# Fitting a nanobody to a Moumouvirus ankyrin repeat protein

How does one binder satisfy a surface that is greasy in some places and polar in others? This site on an ankyrin repeat protein from Moumouvirus combines helices bearing hydrophobic and charged side chains with a polar, histidine-containing loop. Covering nonpolar surface is generally favorable, but polar groups stripped of water need new partners.

Target sequence: MNSKNYFIVVEHNTFLEKKYDFTNKISEYQNNITDLFMDKDILHIYPVEYLCRFLDRGDIIYKVIFPIDNSSFNLIKHPEKEIYIANLITLGKVYCLSKRRTWKYLMSLGMNIRLDNDDALITVCSRGYLKIAKFLIKNGADINTRGSAKHHNKGMALAVAVFGNHLETTKYLIENGVKFDEGILNIAKVKGDIRLRNYLNSLNTNK

Starting nanobody (VHH): QVQLVESGGGLVQPGRSLRLSCAASGYSSDRAILAWYRQAPGKQRELVASILWNNNTVYADSVKGRFTISRDNGKNTVYLQMNSLKPEDTAVYYCNVDGSDYWGQGTQVTVSS

All structures and effects on binding described here come from a prediction model, not a laboratory test. Numbering runs sequentially along each chain rather than following an antibody scheme. Each trial alters the current lead, the best binder so far, which is initially the starting nanobody.

## 1. Leu52 to Ile

Problem: Does the nanobody bind better with Leu52 to Ile in CDR2?

Solution: No, predicted binding is about the same. Both isomers rest against target Phe163, so this contact seems to tolerate a shift in branching. Elsewhere, binder Asp98 loses a backbone hydrogen bond to target Asn153. The current lead keeps leucine.

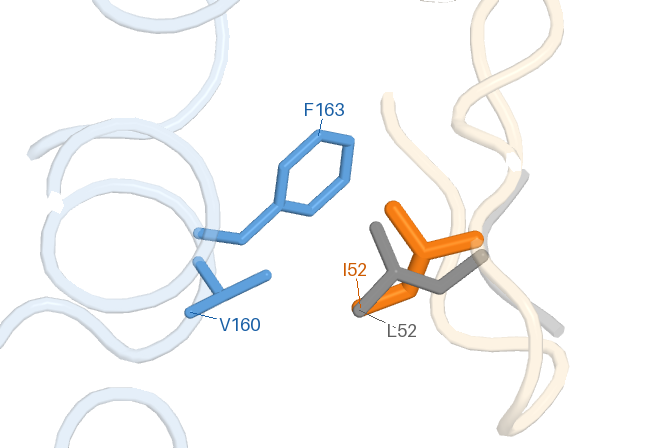
Leu52 to Ile beside target Val160 and Phe163, with the old side chain gray, the new one orange and target residues blue. Only one of the repeated predictions is pictured each time, with dashes for its possible hydrogen bonds; the text goes by what most predictions agree on, which may be fewer bonds.

## 2. Arg31 to Leu, Thr57 to Met, Tyr59 to Phe

Problem: If Arg31 to Leu, Thr57 to Met and Tyr59 to Phe were made, would binding suffer?

Solution: Yes, it is predicted to suffer badly, and the variant cannot be placed reliably on the target. In the current lead, Arg31 of CDR1 forms a salt bridge with target Asp119 and a hydrogen bond to target Thr123. Leucine can do neither. The two CDR2 residues only graze the target, making Arg31 the likeliest cause, though this trial does not isolate it. All three are dropped.

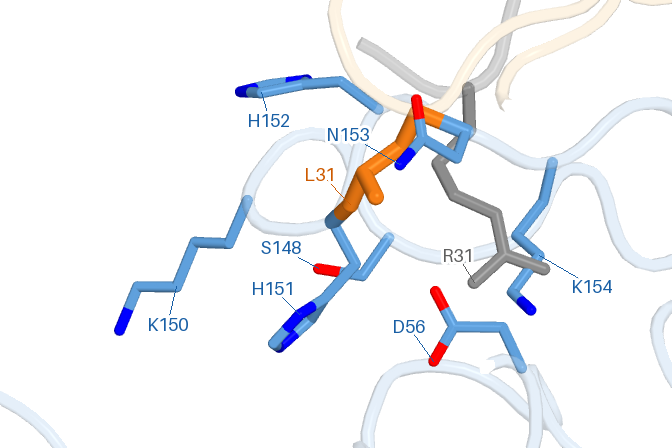
Arg31 to Leu, with target residues including Asp56, Ser148 and His151.

## 3. Tyr59 to Phe

Problem: What consequence does Tyr59 to Phe alone have for binding?

Solution: Essentially none is predicted. With or without its hydroxyl, the ring only brushes target Val190, while binder Tyr27 picks up a contact with target His152. This substitution is therefore unlikely to explain trial 2. Tyr59 stays.

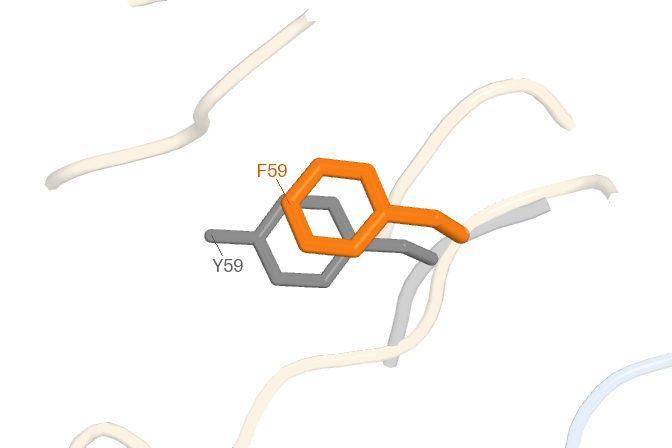
Tyr59 to Phe, with no target residue close enough to draw.

## 4. Arg31 to Thr, Ala32 to Phe, Ser50 to Thr

Problem: Do Arg31 to Thr, Ala32 to Phe and Ser50 to Thr tend to improve or spoil binding?

Solution: They spoil it severely in the model, leaving no dependable bound arrangement. Threonine cannot replace the salt bridge to target Asp119. Phenylalanine adds bulk where Ala32 skims target His151, and Thr50 adds a branch beside target Phe163. Any of these could contribute, and none is kept.

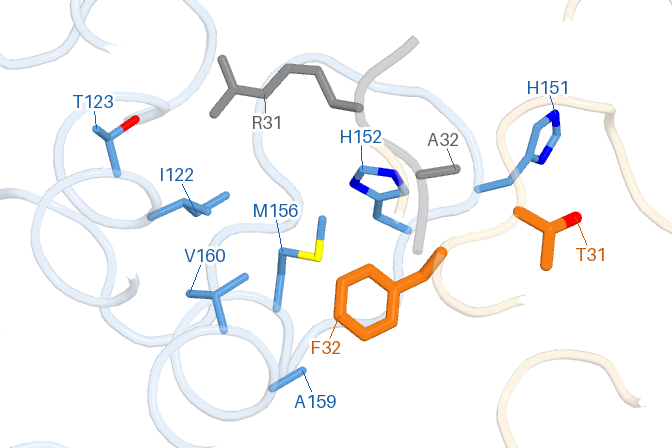
Ala32 to Phe and Arg31 to Thr, with target residues including Thr123, His151 and Met156.

## 5. Ile51 to Leu, Trp53 to Met, Val58 to Leu

Problem: Is binding better with Ile51 to Leu, Trp53 to Met and Val58 to Leu?

Solution: No, it is predicted to be far worse, with no trustworthy pose. In the current lead's CDR2, Trp53 meets target Val160, Val58 lies against target Phe163, Val190 and Lys191, and Ile51 hardly reaches the interface. All the replacements are hydrophobic, suggesting that greasiness alone is not enough. The set is discarded.

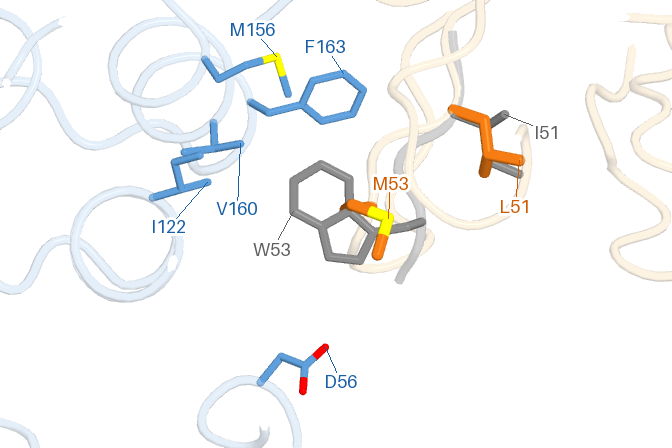
Trp53 to Met and Ile51 to Leu, overlaid on the current lead's pose, with target residues including Val160 and Phe163.

## 6. Tyr102 to Gln

Problem: Would binding suffer with Tyr102 to Gln in CDR3?

Solution: No, it is expected to hold steady. Tyrosine packs against and hydrogen-bonds to target His152, whereas glutamine finds no lasting partner. Binder Tyr37 also loses touch with target Asn186. These contacts appear dispensable, but with nothing gained, Tyr102 remains.

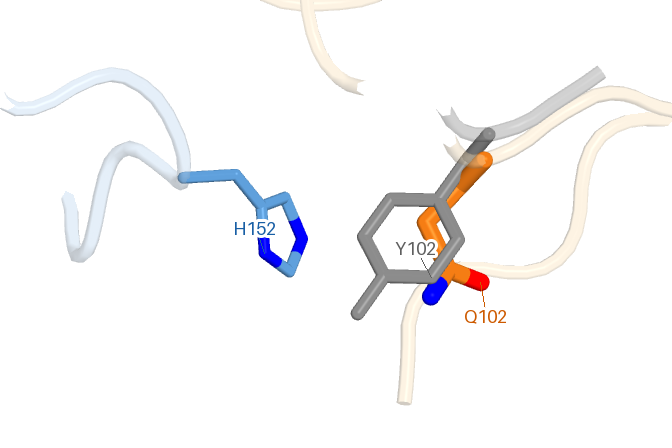
Tyr102 to Gln beside target His152.

## 7. Tyr27 to Asn, Asn56 to Leu, Gly99 to Ser

Problem: What do Tyr27 to Asn, Asn56 to Leu and Gly99 to Ser do to binding?

Solution: Predicted binding becomes weaker. Tyr27 in CDR1 offers target His151 a ring and a hydrogen bond, while the shorter asparagine scarcely reaches it. Leu56 preserves contact with target Phe163, and Ser99 settles against target Gly183. Losing the tyrosine is a plausible but unproven cause, and the current lead stands.

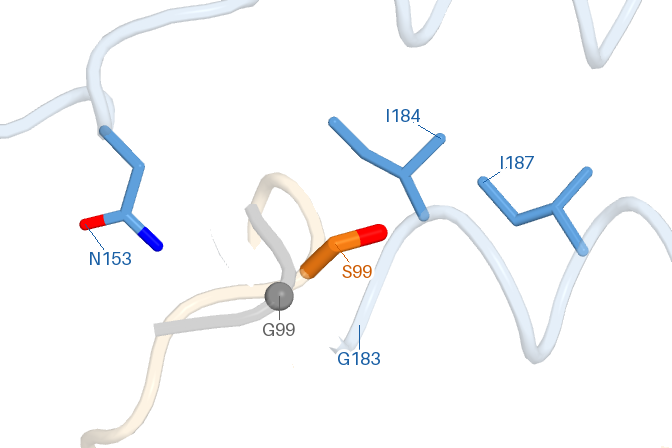
Gly99 to Ser, with target Asn153, Gly183, Ile184 and Ile187.

## 8. Arg31 to Ser

Problem: Does Arg31 to Ser tend to improve or spoil binding?

Solution: It greatly spoils predicted binding. Removing arginine alone is enough to leave the pose uncertain. Serine is short and neutral, so the likely loss is a positive charge long enough to reach target Asp119. That also fits the leucine and threonine variants. Arg31 stays.

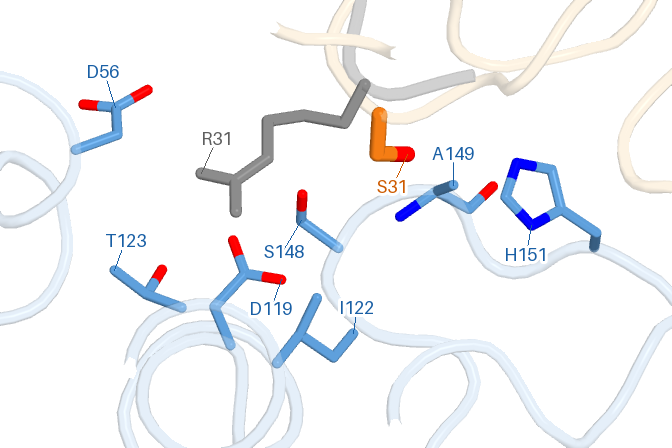
Arg31 to Ser, overlaid on the current lead's pose, with target residues including Asp56, Asp119 and Thr123.

## 9. Trp53 to Tyr

Problem: Does the nanobody bind better with Trp53 to Tyr?

Solution: No, modelled binding is worse, and the new contacts cannot be read with confidence. Tyrosine is aromatic, but its smaller ring may cover target Val160 less well than tryptophan's fused rings. Trp53 is retained.

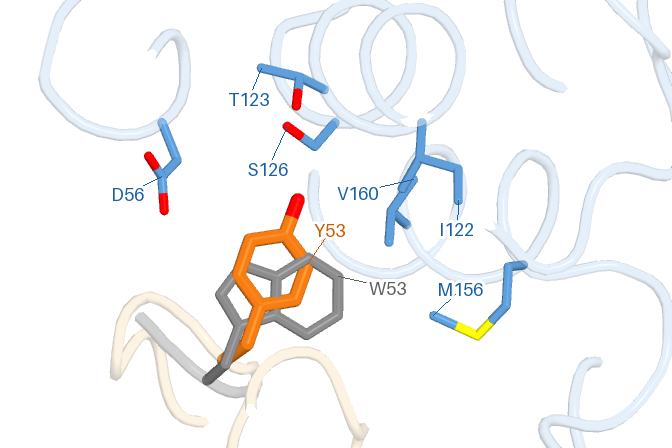
Trp53 to Tyr, with target residues including Ile122, Ser126 and Val160.

## 10. Asp98 to Arg

Problem: If Asp98 to Arg were made in CDR3, would binding suffer?

Solution: Yes, predicted binding falls sharply, and no convincing complex emerges. Asp98 nestles against target His151, Asn153 and Met156, with hydrogen bonds to the first two. Arginine both reverses the charge and adds length, either of which could disrupt that fit. It is not adopted.

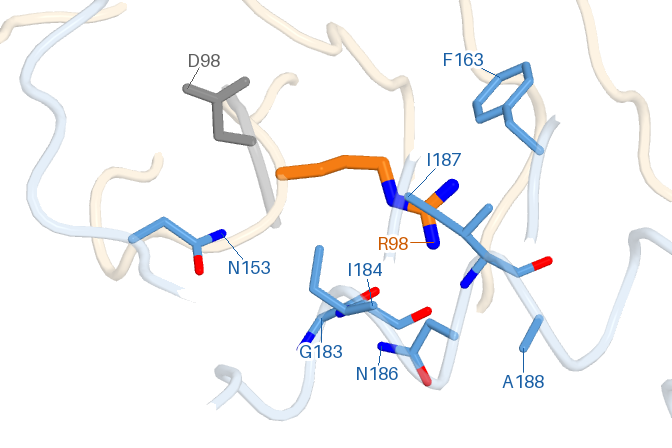
Asp98 to Arg, overlaid on the current lead's pose, with target residues including Asn153, Gly183 and Ile187.

## 11. Trp53 to Phe

Problem: What consequence does Trp53 to Phe have?

Solution: Computed binding becomes far weaker, again without a reliable pose. Neither smaller aromatic replaces tryptophan against target Val160, so size probably matters. Tyrosine's milder loss hints that a polar group helps too, although the contacts do not explain the difference. Trp53 stays.

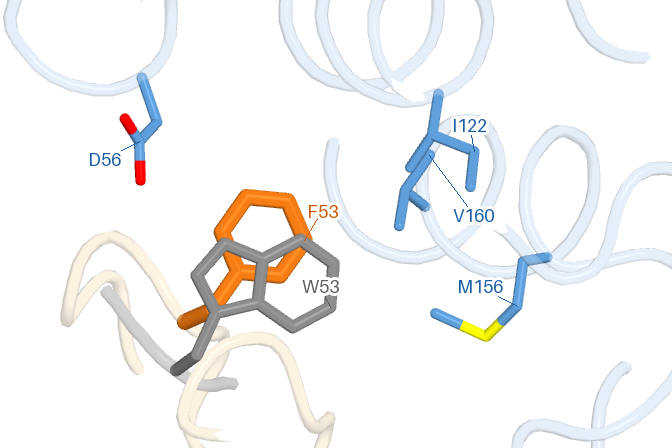
Trp53 to Phe, with target Asp56, Ile122, Met156 and Val160.

## 12. Asp30 to His, Ile33 to Leu, Asp98 to Tyr

Problem: Do Asp30 to His, Ile33 to Leu and Asp98 to Tyr improve or spoil binding?

Solution: They improve predicted binding, and all three enter the current lead. In CDR1, Asp30 has no steady partner, whereas His30 hydrogen-bonds to target Asp56 and the backbone of target Arg53. Leu33 keeps contact with target Phe163 but leaves target Met156. Tyr98 trades aspartate's polar contacts for packing against target Met156, Ala159, Gly183 and Ile187, a largely nonpolar patch that plausibly suits a ring better than a charged arginine.

The pose also shifts. Binder Arg31 gains hydrogen bonds to the target backbone at Cys52 and Asp119, and binder Val2 meets target His151, while binder Tyr37 and Tyr102 lose packing contacts. No single substitution can claim the credit.

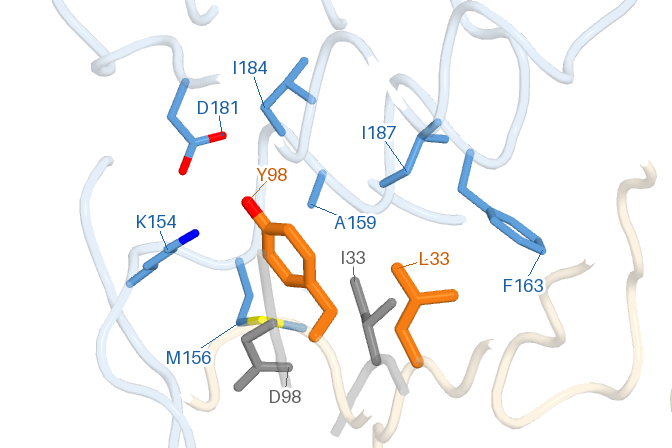
Asp98 to Tyr and Ile33 to Leu, with target residues including Met156, Ala159, Phe163 and Ile187.

## 13. Ser50 to Trp

Problem: Is binding better with Ser50 to Trp in CDR2?

Solution: No, it is predicted to be worse. Serine only grazes target Phe163 in the current lead, while tryptophan presses against target Phe163 and Ile187. The added contacts do not explain the loss, though crowding is possible. Ser50 remains.

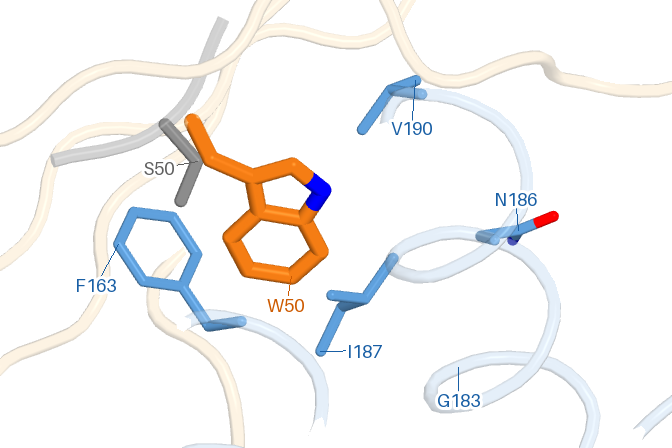
Ser50 to Trp, with target residues including Phe163, Ile187 and Val190.

## 14. Tyr27 to Ser, Arg31 to Ala, Asp101 to Val

Problem: Would binding suffer with Tyr27 to Ser, Arg31 to Ala and Asp101 to Val?

Solution: Yes, heavily, according to the model, which finds no secure placement. The substitutions remove a ring from target His151, arginine's polar network around target Asp119, and a hydrogen-bond partner for target Asn153. Trial 8 suggests that losing arginine could suffice. None is carried forward.

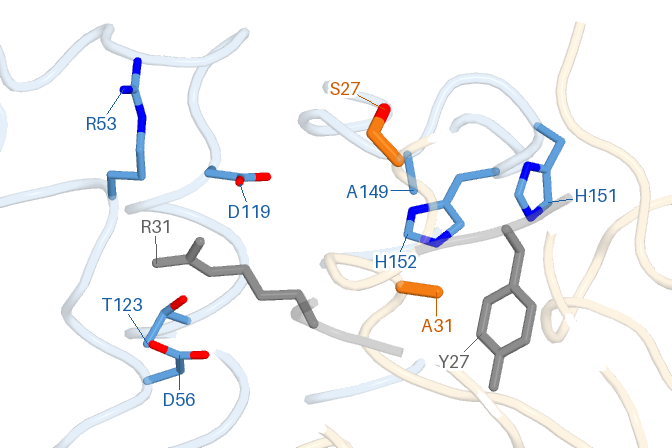
Arg31 to Ala and Tyr27 to Ser, with target residues including Asp119, Thr123 and His151.

## 15. Leu52 to Arg

Problem: What does Leu52 to Arg do to binding?

Solution: Predicted binding becomes much weaker, and the pose is left in doubt. Leucine and isoleucine both suit target Phe163, so a long, charged side chain is probably costly to bury here. Leu52 stays.

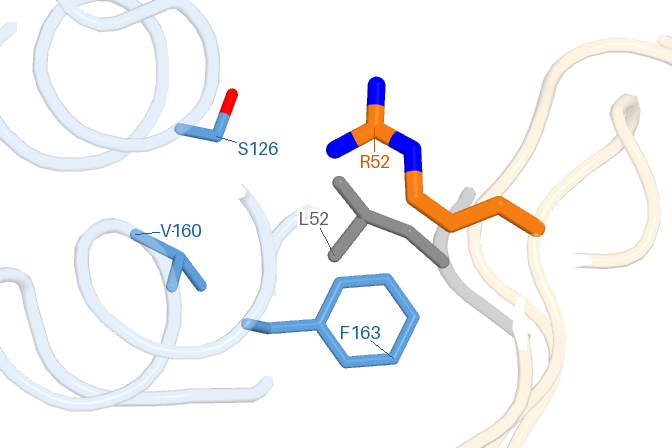
Leu52 to Arg, with target Ser126, Val160 and Phe163.

## 16. Val58 to Ser

Problem: Does Val58 to Ser tend to improve or spoil binding?

Solution: It improves modelled binding and joins the current lead. Serine gives up contact with target Val190 but still touches target Phe163 and Lys191. Next door, binder Thr57 gains a backbone hydrogen bond to that lysine. The smaller side chain may let the backbone settle into a better position.

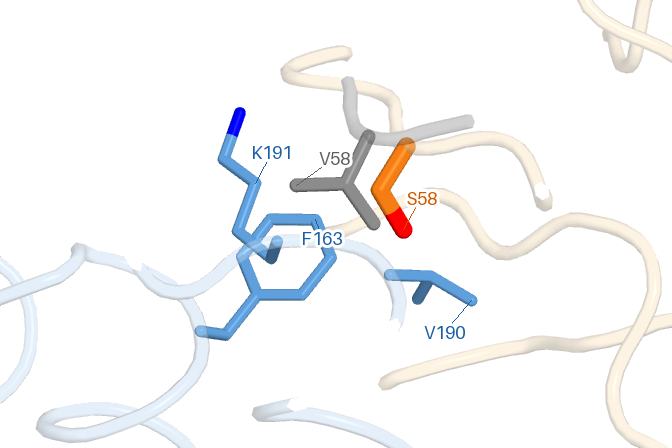
Val58 to Ser, with target Phe163, Val190 and Lys191.

## 17. Ser100 to Leu

Problem: Does the nanobody bind better with Ser100 to Leu in CDR3?

Solution: Yes, predicted binding is better, and the substitution is kept. Serine only skims target His151 and Asn153, whereas leucine lies against the His151 ring. Binder Tyr27 moves from target His151 to His152, where it packs and hydrogen-bonds. Binder Tyr98 gains contact with target Ile184, and binder Val97 leaves target His151. The benefit may reflect this rearrangement as well as leucine's larger nonpolar surface.

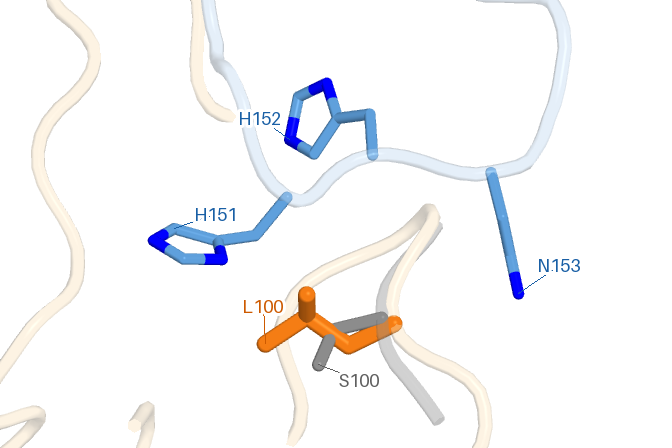
Ser100 to Leu, with target His151, His152 and Asn153.

## What this target wants from a binder

The best design combines Asp30 to His, Ile33 to Leu, Val58 to Ser, Asp98 to Tyr and Ser100 to Leu. Its interface is confidently modelled, and it is predicted to bind far better than the starting nanobody.

Final sequence: QVQLVESGGGLVQPGRSLRLSCAASGYSSHRALLAWYRQAPGKQRELVASILWNNNTSYADSVKGRFTISRDNGKNTVYLQMNSLKPEDTAVYYCNVYGLDYWGQGTQVTVSS

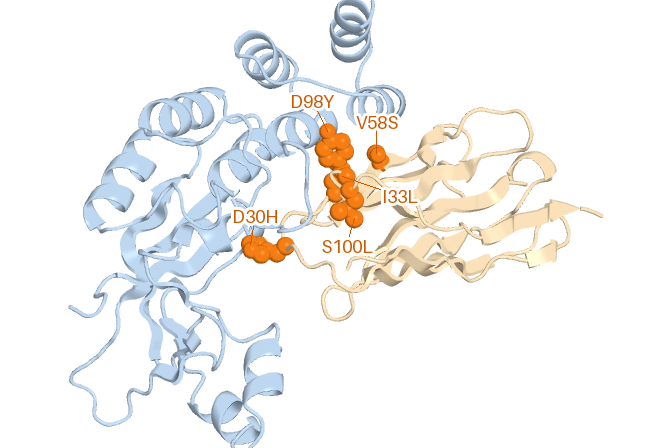
The whole final complex, with the target pale blue, the binder pale orange and side chains that differ from the start as orange spheres.

The predictions favor two anchors on the binder. Arg31 supplies a long, positive side chain for target Asp119, Thr123 and nearby backbone. Trp53 spreads a large aromatic surface across target Asp56, Ile122, Ser126 and Val160.

Around target Phe163, they favor medium aliphatic side chains at binder positions 33 and 52, with small serines at 50 and 58. At the target's histidine loop, they favor binder Leu100, accompanied by Tyr27. Binder His30 beside the polar region and Tyr98 on the nonpolar patch are supported only as a set with Leu33.

The predictions argue against replacing the binder's Arg31, shrinking Trp53, putting arginine at 52 or 98, or placing tryptophan at 50. They also caution against judging by contacts alone: Tyr102 can give up its contacts at little predicted cost, while Trp50 adds some and fares worse.